# Reshaping an antibody Fv against an acyl carrier protein

The target, an acyl carrier protein from Bacteroidota: MEIKEFIEKFAEIFDETDASTLTPETKFREIDEWSSISALGVIALADEEFDVELSGSELRQVNTIQELYNLISSK

The starting Fv: VH: EVHLVESGGALVKPGGSLKLSCAASGFTGDIFFMSWVRQTPDKRLEWVATISDDEDEKYYPDSVKGQFTISRDNAKNTLYLQMSSLKSEDTAMYYCSISTPYGYGYWGQGTSVTVSS VL: DVLMTQTPLSLPVSLGDQASISCKSSQSLDKRYVKFFYEWYLQKPGQSPKLLVYKISNLFSGVPDRFSGSGSGTDFTLKISRVEAEDLGTYYCFQWRHPPYAFGGGTKLEIK

Co-folded model of the target and the binder:
Amino acid sequence: MEIKEFIEKFAEIFDETDASTLTPETKFREIDEWSSISALGVIALADEEFDVELSGSELRQVNTIQELYNLISSK
Amino acid sequence: EVHLVESGGALVKPGGSLKLSCAASGFTGDIFFMSWVRQTPDKRLEWVATISDDEDEKYYPDSVKGQFTISRDNAKNTLYLQMSSLKSEDTAMYYCSISTPYGYGYWGQGTSVTVSS
Amino acid sequence: DVLMTQTPLSLPVSLGDQASISCKSSQSLDKRYVKFFYEWYLQKPGQSPKLLVYKISNLFSGVPDRFSGSGSGTDFTLKISRVEAEDLGTYYCFQWRHPPYAFGGGTKLEIK
Repeated sequence: MEIKEFIEKFAEIFDETDASTLTPETKFREIDEWSSISALGVIALADEEFDVELSGSELRQVNTIQELYNLISSK
Repeated sequence: EVHLVESGGALVKPGGSLKLSCAASGFTGDIFFMSWVRQTPDKRLEWVATISDDEDEKYYPDSVKGQFTISRDNAKNTLYLQMSSLKSEDTAMYYCSISTPYGYGYWGQGTSVTVSS
Repeated sequence: DVLMTQTPLSLPVSLGDQASISCKSSQSLDKRYVKFFYEWYLQKPGQSPKLLVYKISNLFSGVPDRFSGSGSGTDFTLKISRVEAEDLGTYYCFQWRHPPYAFGGGTKLEIK
């Protein structure tokens, strides 16, 4: 999966945030809608799209969408 | 093995206060949310409070907002529910539960609260 | 508020029957990656609720494969292919995507 497609799927976690407002450099915890529920959504995305078990501690080690994509893809 | 143990349930008069505790042990995975759920005598389940792992987010239904306060002590792995201005409608078995990415899979045995004159 | 309407309230069965329990939400819960927040529980008399299904269709650890969950949009179903005595009790659906979080009213699965 390419980064553009990843950003589109990542945006689906949110109700009001469009993929068009996001870039690989976006710090995802600074998105206005970000909450603990969003973190669970990212874990679901990793499981469904990559068949990867992403931990909360691993998620805390990355800050940008690009870093998140690289982390999930490397597993 | 995960164990959740609630305590602090009692018989109280209307207008009274009570603090419930839930001690968690044996948990080694990620905890995202801890919650209190009550079961009324008619067997309905009602969610009453949730707190996030970092304590930044606390959620209550309107029925108990301003009446109940959820809190955590992460050093003790303990969840609390401070209840005030208790009414007969608050009579229930109170359960604590912990969510993981795979749902609310861990529940205690409950502690009974009875509000009666 | 997202309400969960659960039917039937009582489901009398014979052992070995197929059983089906329905929950309808007042709003769609069908957003991608948020179906994590839809669950089914069984509560046996004198016990706390036990998680059966998470993410609409995933069986929790130790749950036998005669149970299956499905659904989309506002309509969600729990099925038991062949009811056994250990399956008797009250079933609840639960959503925790949108506060206030909500349980269905319950379905009592009992012998005819």

The Fv sits on the target helix running from Ser36 to Glu49. Ile37, Leu40, Ile43 and Ala44 form a hydrophobic strip, with Ser36 at one end, Asp47, Glu48 and Glu49 at the other, and Glu12 and Asp15 alongside. All structures and binding effects here are computed, not measured.

Numbering is sequential along each chain. Binder residues are marked heavy or light; unmarked residues are the target's. Each mutant is built on, and compared with, the best so far: the working design.

## Light Tyr33 to Val, light Lys55 to Val

Light Tyr33 in CDR-L1 lies against Ile13, Ala44 and Leu45 and hydrogen-bonds to Glu49; light Lys55 in CDR-L2 pairs with Asp47. With valine at both, predicted affinity is about conserved, and neither is kept. The pose shifts: light Val33 bonds backbone to backbone with Glu12, light Val55 meets Glu48, and heavy Asp30 gains a salt bridge to Arg60, perhaps offsetting the losses.

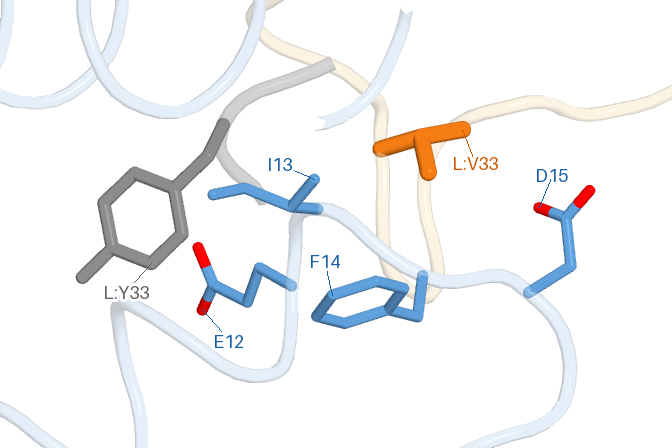
Light Tyr33 to Val near Glu12 and Ile13, with the old binder laid onto the new pose, the old side chain gray, the new orange and target residues blue. Each close-up shows one of several predicted models, with close polar atoms joined by dashes; some don't hold up in repeat predictions, and the text doesn't count them.

## Heavy Phe32 to Arg, light Arg32 to Met

Heavy Phe32 in CDR-H1 has no stable contact; light Arg32 bridges to Glu49 but sits near Lys9. The change seems to do little to modelled binding, and is dropped. Heavy Arg32 finds no partner and light Met32 only grazes Glu49. Losing an attraction and a repulsion together may even out.

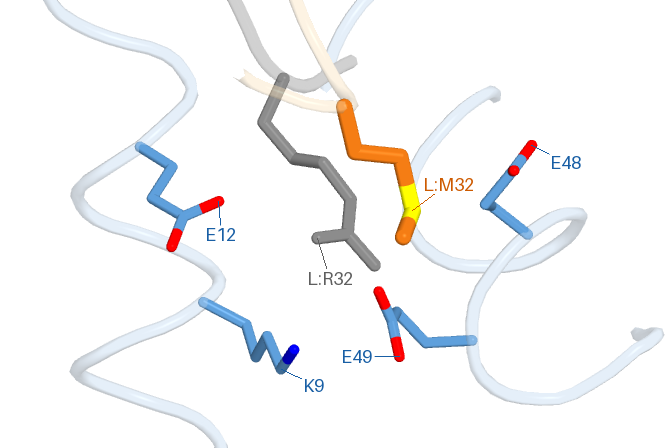
Light Arg32 to Met, with Lys9, Glu12 and Glu49.

## Light Lys31 to Phe, light Phe37 to Leu

Light Lys31 brushes Phe14 and Asp15, while light Phe37 covers Ile37 and Leu40. Computed for this pair: essentially unaltered binding, so the starting design stays. Light Phe31 rests on Asp15, and light Leu37 reaches only Ile37. Light Phe36 picks up Leu40, possibly compensating.

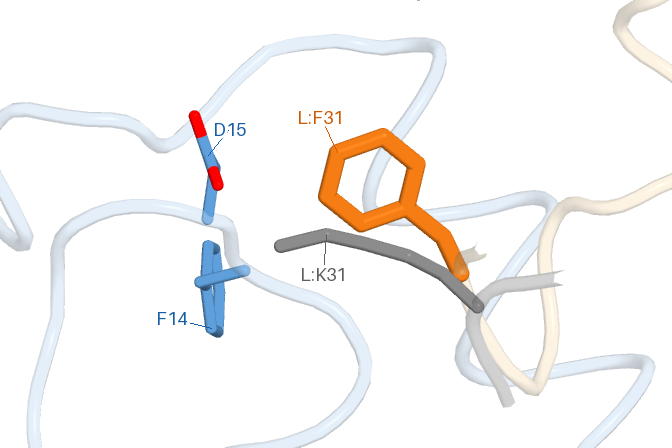
Light Lys31 to Phe, with Phe14 and Asp15.

## Heavy Pro101 to Val, light Phe36 to Tyr

Heavy Pro101 in CDR-H3 contacts Leu40 and Ile43; light Phe36 touches Ala44. The thing to know about this mutant is that it strengthens the predicted interaction, becoming the working design. Heavy Val101 retains Ile43, while light Tyr36 extends to Asp47 and Glu48, hydrogen-bonding to Asp47. A hydroxyl plausibly suits this border between nonpolar and acidic surface, though either mutation could contribute.

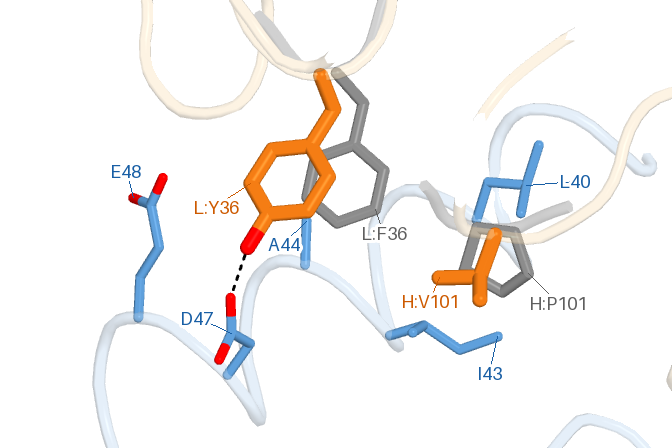
Light Phe36 to Tyr and heavy Pro101 to Val, with Leu40, Ile43, Ala44, Asp47 and Glu48.

## Light Tyr33 to Gln, light Arg97 to Glu

Light Tyr33 spans Ile13, Ala44, Leu45 and Glu48. Light Arg97 in CDR-L3 bridges to Asp15, bonds to the Ile13 backbone and leans on Ile37. Together the mutations compromise predicted affinity and are discarded. Light Gln33 manages only a backbone bond to Ile13, and light Glu97 disengages, probably repelled by Asp15.

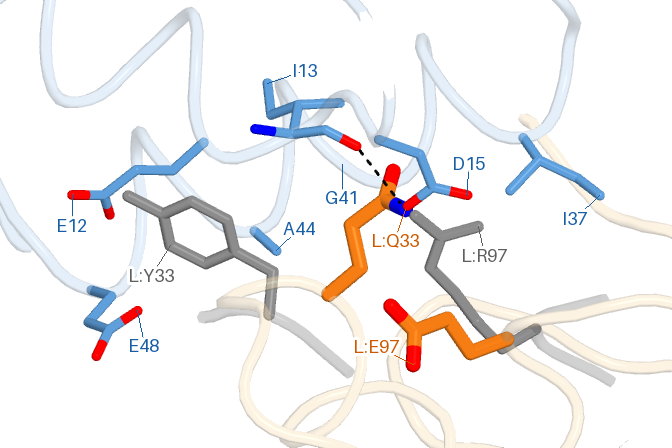
Light Tyr33 to Gln and light Arg97 to Glu, with Ile13, Asp15, Ala44 and Glu48.

## Heavy Phe32 to Tyr, light Arg32 to Pro

Heavy Phe32 now touches Leu40 and Ile43, and light Arg32 pairs with Glu12 and Glu49. This change seems to make little difference to computed binding, and is not retained. Light Pro32 keeps only packing against Glu12. Heavy Tyr32 leaves the surface, but heavy Ile31 moves onto Ala39, Leu40 and Gly56, perhaps standing in for it.

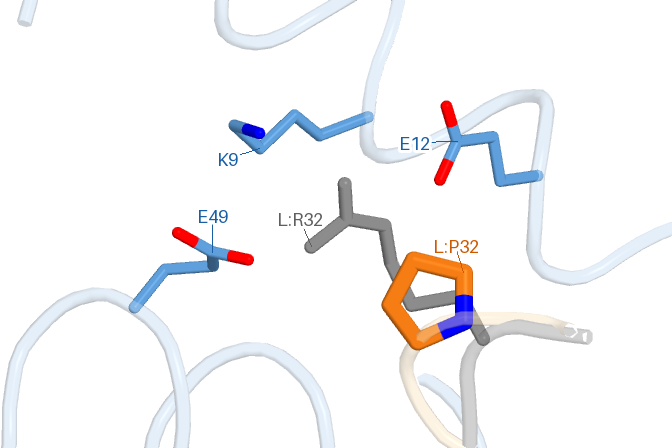
Light Arg32 to Pro, with Lys9, Glu12 and Glu49.

## Heavy Glu57 to Met, light Tyr36 to Lys

Heavy Glu57 in CDR-H2 hydrogen-bonds to the Ser36 side chain and backbone; light Tyr36 bonds to Asp47. The calculation gives weaker binding, so the working design stands. Heavy Met57 merely touches Ser35, and light Lys36 trades the ring's contacts for a Glu48 salt bridge. That charge pair apparently cannot repay the combined losses.

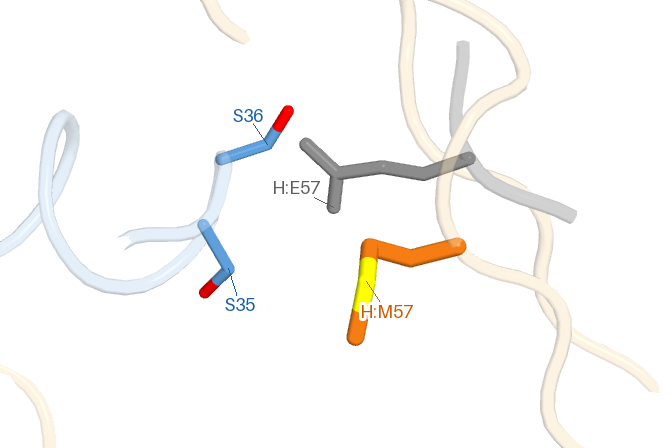
Heavy Glu57 to Met, with Ser35 and Ser36.

## Light Arg32 to Lys, light Arg97 to Met

Light Arg32 engages Glu12 and Glu49, and light Arg97 holds Asp15 and Ile13. This pair weakens the predicted interaction and is set aside. Light Lys32 preserves the Glu49 bridge, whereas light Met97 only skims Ile37. Since light 32 has tolerated harsher changes, losing light Arg97 is the likelier cause.

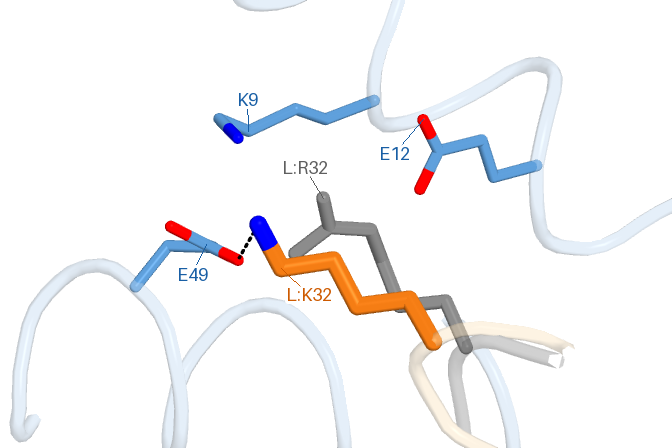
Light Arg32 to Lys, with Lys9, Glu12 and Glu49.

## Heavy Ile31 to Leu, light His98 to Tyr

Heavy Ile31 has no consistent partner in the working design, and light His98 hardly reaches Asp15. With both mutations, predicted affinity improves, and both carry forward. Heavy Leu31 settles against Ala39, Leu40, Ile43 and Gly56 as heavy Phe32 withdraws. Light Tyr98 packs and hydrogen-bonds with Asp15. Either leucine's different branching or tyrosine's longer reach could be responsible.

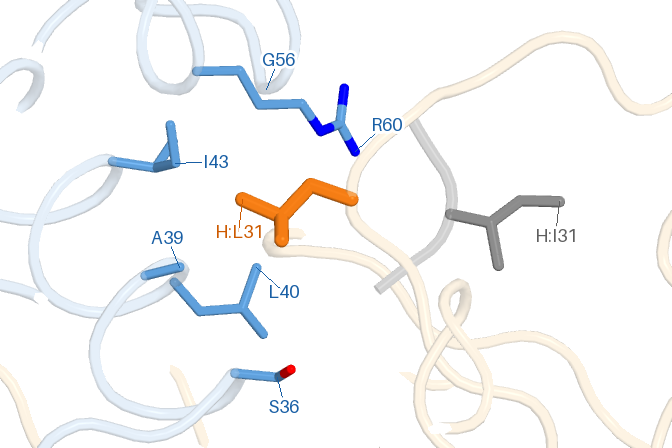
Heavy Ile31 to Leu near Ala39, Leu40, Ile43 and Gly56, with the old binder laid onto the new pose.

## Heavy Phe33 to Asp, light Lys55 to Ser

Heavy Phe33 covers Ser36, Ile37 and Leu40; light Lys55 bridges to Asp47 and Glu48. The change seems to hurt modelled binding badly, and is dropped. Heavy Asp33 bonds to Ser36, which heavy Glu57 partly releases, and light Ser55 touches nothing steadily. Replacing a ring with a charge beside the hydrophobic strip is probably costly, on top of the lost salt bridges.

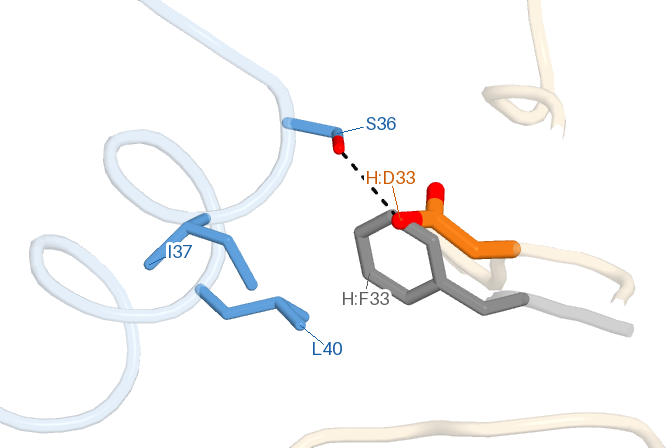
Heavy Phe33 to Asp, with Ser36, Ile37 and Leu40.

## Heavy Phe32 to Tyr, light Tyr101 to Phe

Heavy Phe32 is again off the target, and light Tyr101 in CDR-L3 just grazes Ile37. Computed for these mutations: much tighter binding, making this the working design. Heavy Tyr32 only brushes Leu40, but light Phe101 packs against Ile37, as does heavy Tyr59, and heavy Val101 gains Leu40. Removing the light-chain hydroxyl may allow closer nonpolar packing, though that mutation is never tested alone.

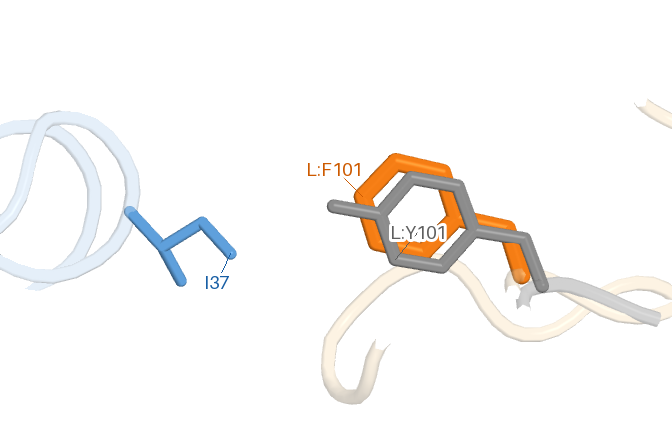
Light Tyr101 to Phe, with Ile37.

## Light Tyr36 to Phe, light Arg97 to Ile

Light Tyr36 now hydrogen-bonds to both Asp47 and Glu48, while light Arg97 still holds Asp15 and Ile13. This mutant greatly weakens the predicted interaction and is discarded. Light Phe36 packs against Ala44 and Asp47 without bonding, and light Ile97 loses contact. Removing polar anchors on both sides of the strip likely explains the drop.

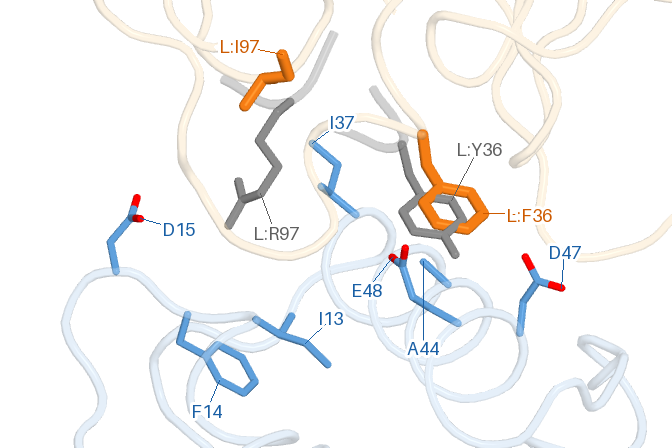
Light Tyr36 to Phe and light Arg97 to Ile, with Ile13, Asp15, Asp47 and Glu48.

## Heavy Tyr102 to Ser, light Tyr36 to Phe

Heavy Tyr102 in CDR-H3 lies across Ile43, Asp47 and Glu53, with light Tyr36 also on Asp47. With both replaced, predicted affinity is severely compromised, so neither mutation stays. Heavy Ser102 seems too short to reach the target, and light Phe36 moves toward Leu40 and Gly41, away from the acids.

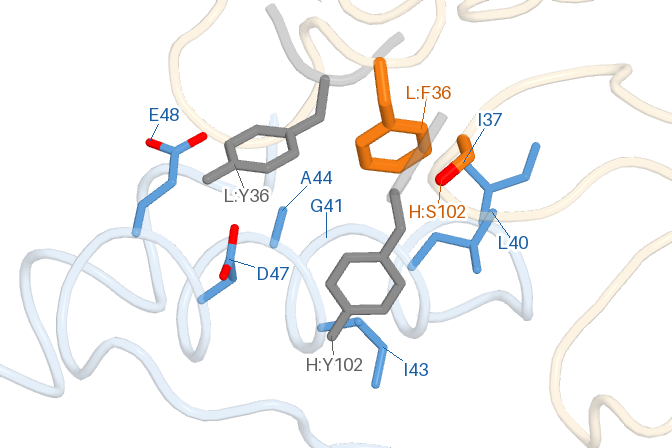
Light Tyr36 to Phe and heavy Tyr102 to Ser, with Leu40, Gly41, Ile43 and Asp47.

## Heavy Leu31 to Ile, light Tyr36 to Phe

Heavy Leu31 touches Ile43 and Gly56; light Tyr36 ties down Asp47 and Glu48. The change appears to do considerable harm to computed binding, and is not kept. Heavy Ile31 retains those contacts and adds Leu40, while light Phe36 loses the hydrogen bonds. That points to the missing hydroxyl, without quite isolating it.

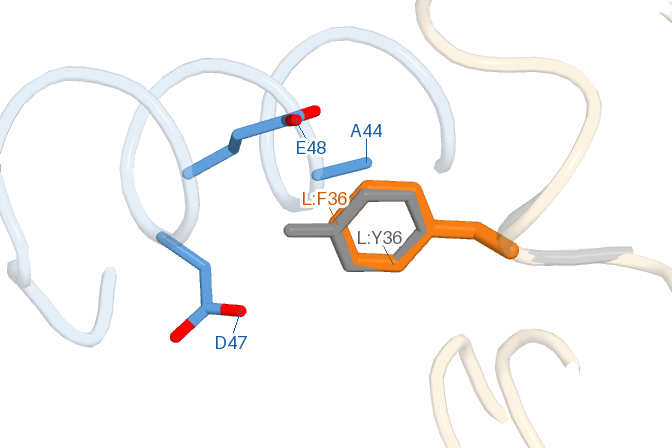
Light Tyr36 to Phe, with Ala44, Asp47 and Glu48.

## Light Tyr36 to Ile, light Lys55 to Arg

Both original residues engage Asp47 and Glu48. The calculation gives far weaker binding, and the working design stands. Light Arg55 preserves the salt bridges, but light Ile36 reaches only Ala44, and heavy Tyr102 slips off Ile43 and Asp47. Positive charge alone apparently cannot replace the tyrosine.

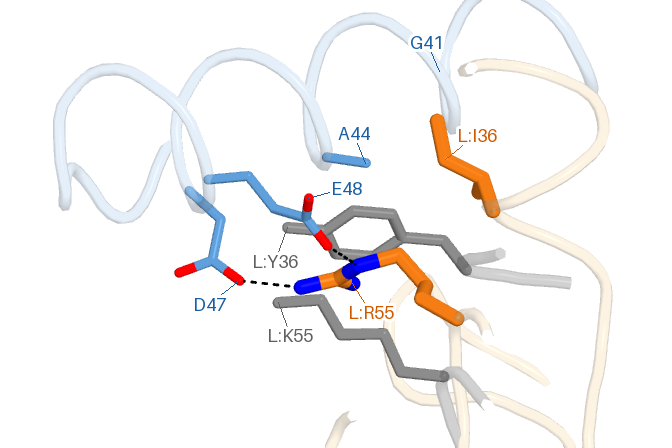
Light Tyr36 to Ile and light Lys55 to Arg, with Ala44, Asp47 and Glu48.

## Light Tyr36 to Phe, light Phe37 to Tyr

These mutations move a hydroxyl from light 36, at the acids, to light 37, over Ile37 and Leu40. The swap sharply weakens the predicted interaction and is dropped. Light Tyr37 bonds to the Ile37 and Gly41 backbone, but light Phe36 leaves Asp47 and Glu48. Where the hydroxyl sits seems to matter.

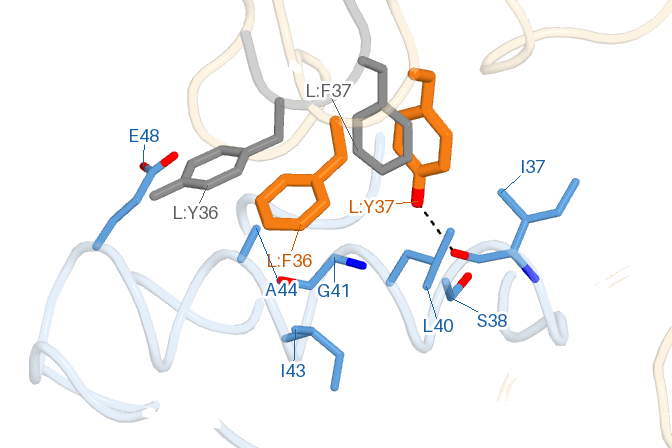
Light Tyr36 to Phe and light Phe37 to Tyr, with Ile37, Gly41, Ala44 and Glu48.

## Heavy Asp30 to Leu, heavy Tyr102 to Phe

Heavy Asp30 bonds to the Gly56 and Ser57 backbone; heavy Tyr102 covers Ile43, Asp47 and Glu53. With these mutations, predicted affinity is roughly conserved, and the working design stays. Heavy Leu30 shifts to Glu53, and heavy Phe102 keeps the tyrosine's contacts, suggesting that the ring suffices here.

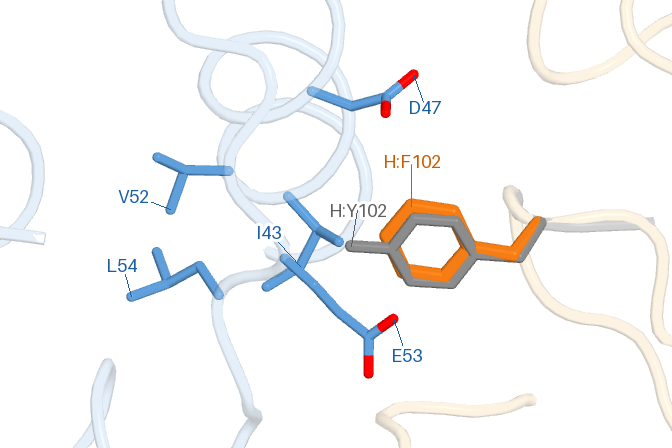
Heavy Tyr102 to Phe, with Ile43, Asp47 and Glu53.

## Heavy Phe33 to Tyr, light Phe37 to Tyr

Both phenylalanines sit on Ile37 and Leu40. The change seems to hurt modelled binding greatly, and is discarded. Both tyrosines keep their packing and add backbone hydrogen bonds, but heavy Val101 loses Leu40 and Ile43. The contacts explain this poorly; buried hydroxyls may crowd their neighbors or be costly to dehydrate.

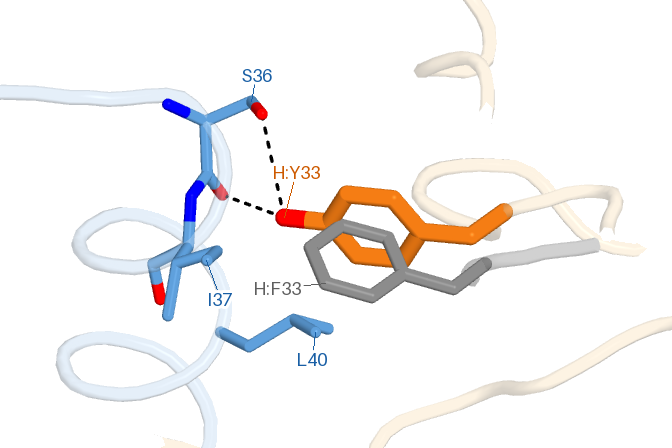
Heavy Phe33 to Tyr, with Ser36, Ile37 and Leu40.

## The resulting design and the target's preferences

The best design, predicted to bind much better than the start, carries heavy Leu31, Tyr32 and Val101 with light Tyr36, Tyr98 and Phe101: VH: EVHLVESGGALVKPGGSLKLSCAASGFTGDLYFMSWVRQTPDKRLEWVATISDDEDEKYYPDSVKGQFTISRDNAKNTLYLQMSSLKSEDTAMYYCSISTVYGYGYWGQGTSVTVSS VL: DVLMTQTPLSLPVSLGDQASISCKSSQSLDKRYVKYFYEWYLQKPGQSPKLLVYKISNLFSGVPDRFSGSGSGTDFTLKISRVEAEDLGTYYCFQWRYPPFAFGGGTKLEIK

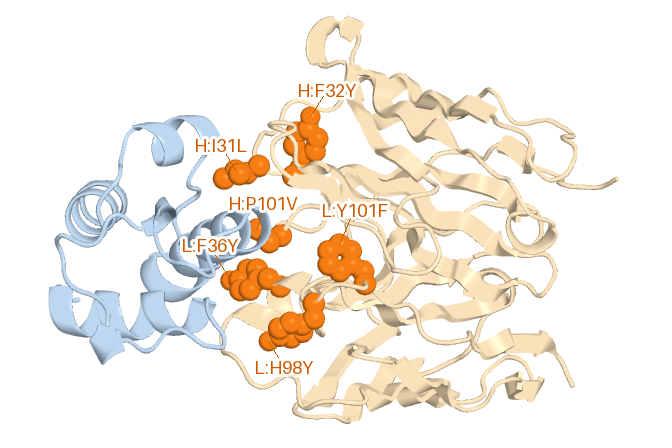
The final complex, with the target pale blue, the binder pale orange and side chains that differ from the start as orange spheres.

Every mutation came in a pair, so individual assignments are inferences. The predictions favor nonpolar cover over Ile37, Leu40 and Ile43: phenylalanine at heavy 33, light 37 and light 101, aliphatic side chains at heavy 31 and 101, and an aromatic ring at heavy 102.

Around that core they favor well-placed polar partners: light Tyr36 for Asp47 and Glu48, light Arg97 and Tyr98 for Asp15, and heavy Glu57 for Ser36. Heavy 30, heavy 32 and light 32 look more forgiving.

They argue against replacing light Tyr36 or light Arg97, since every mutant that does so fares worse, and against polar groups at heavy 33 or light 37, even ones that add hydrogen bonds.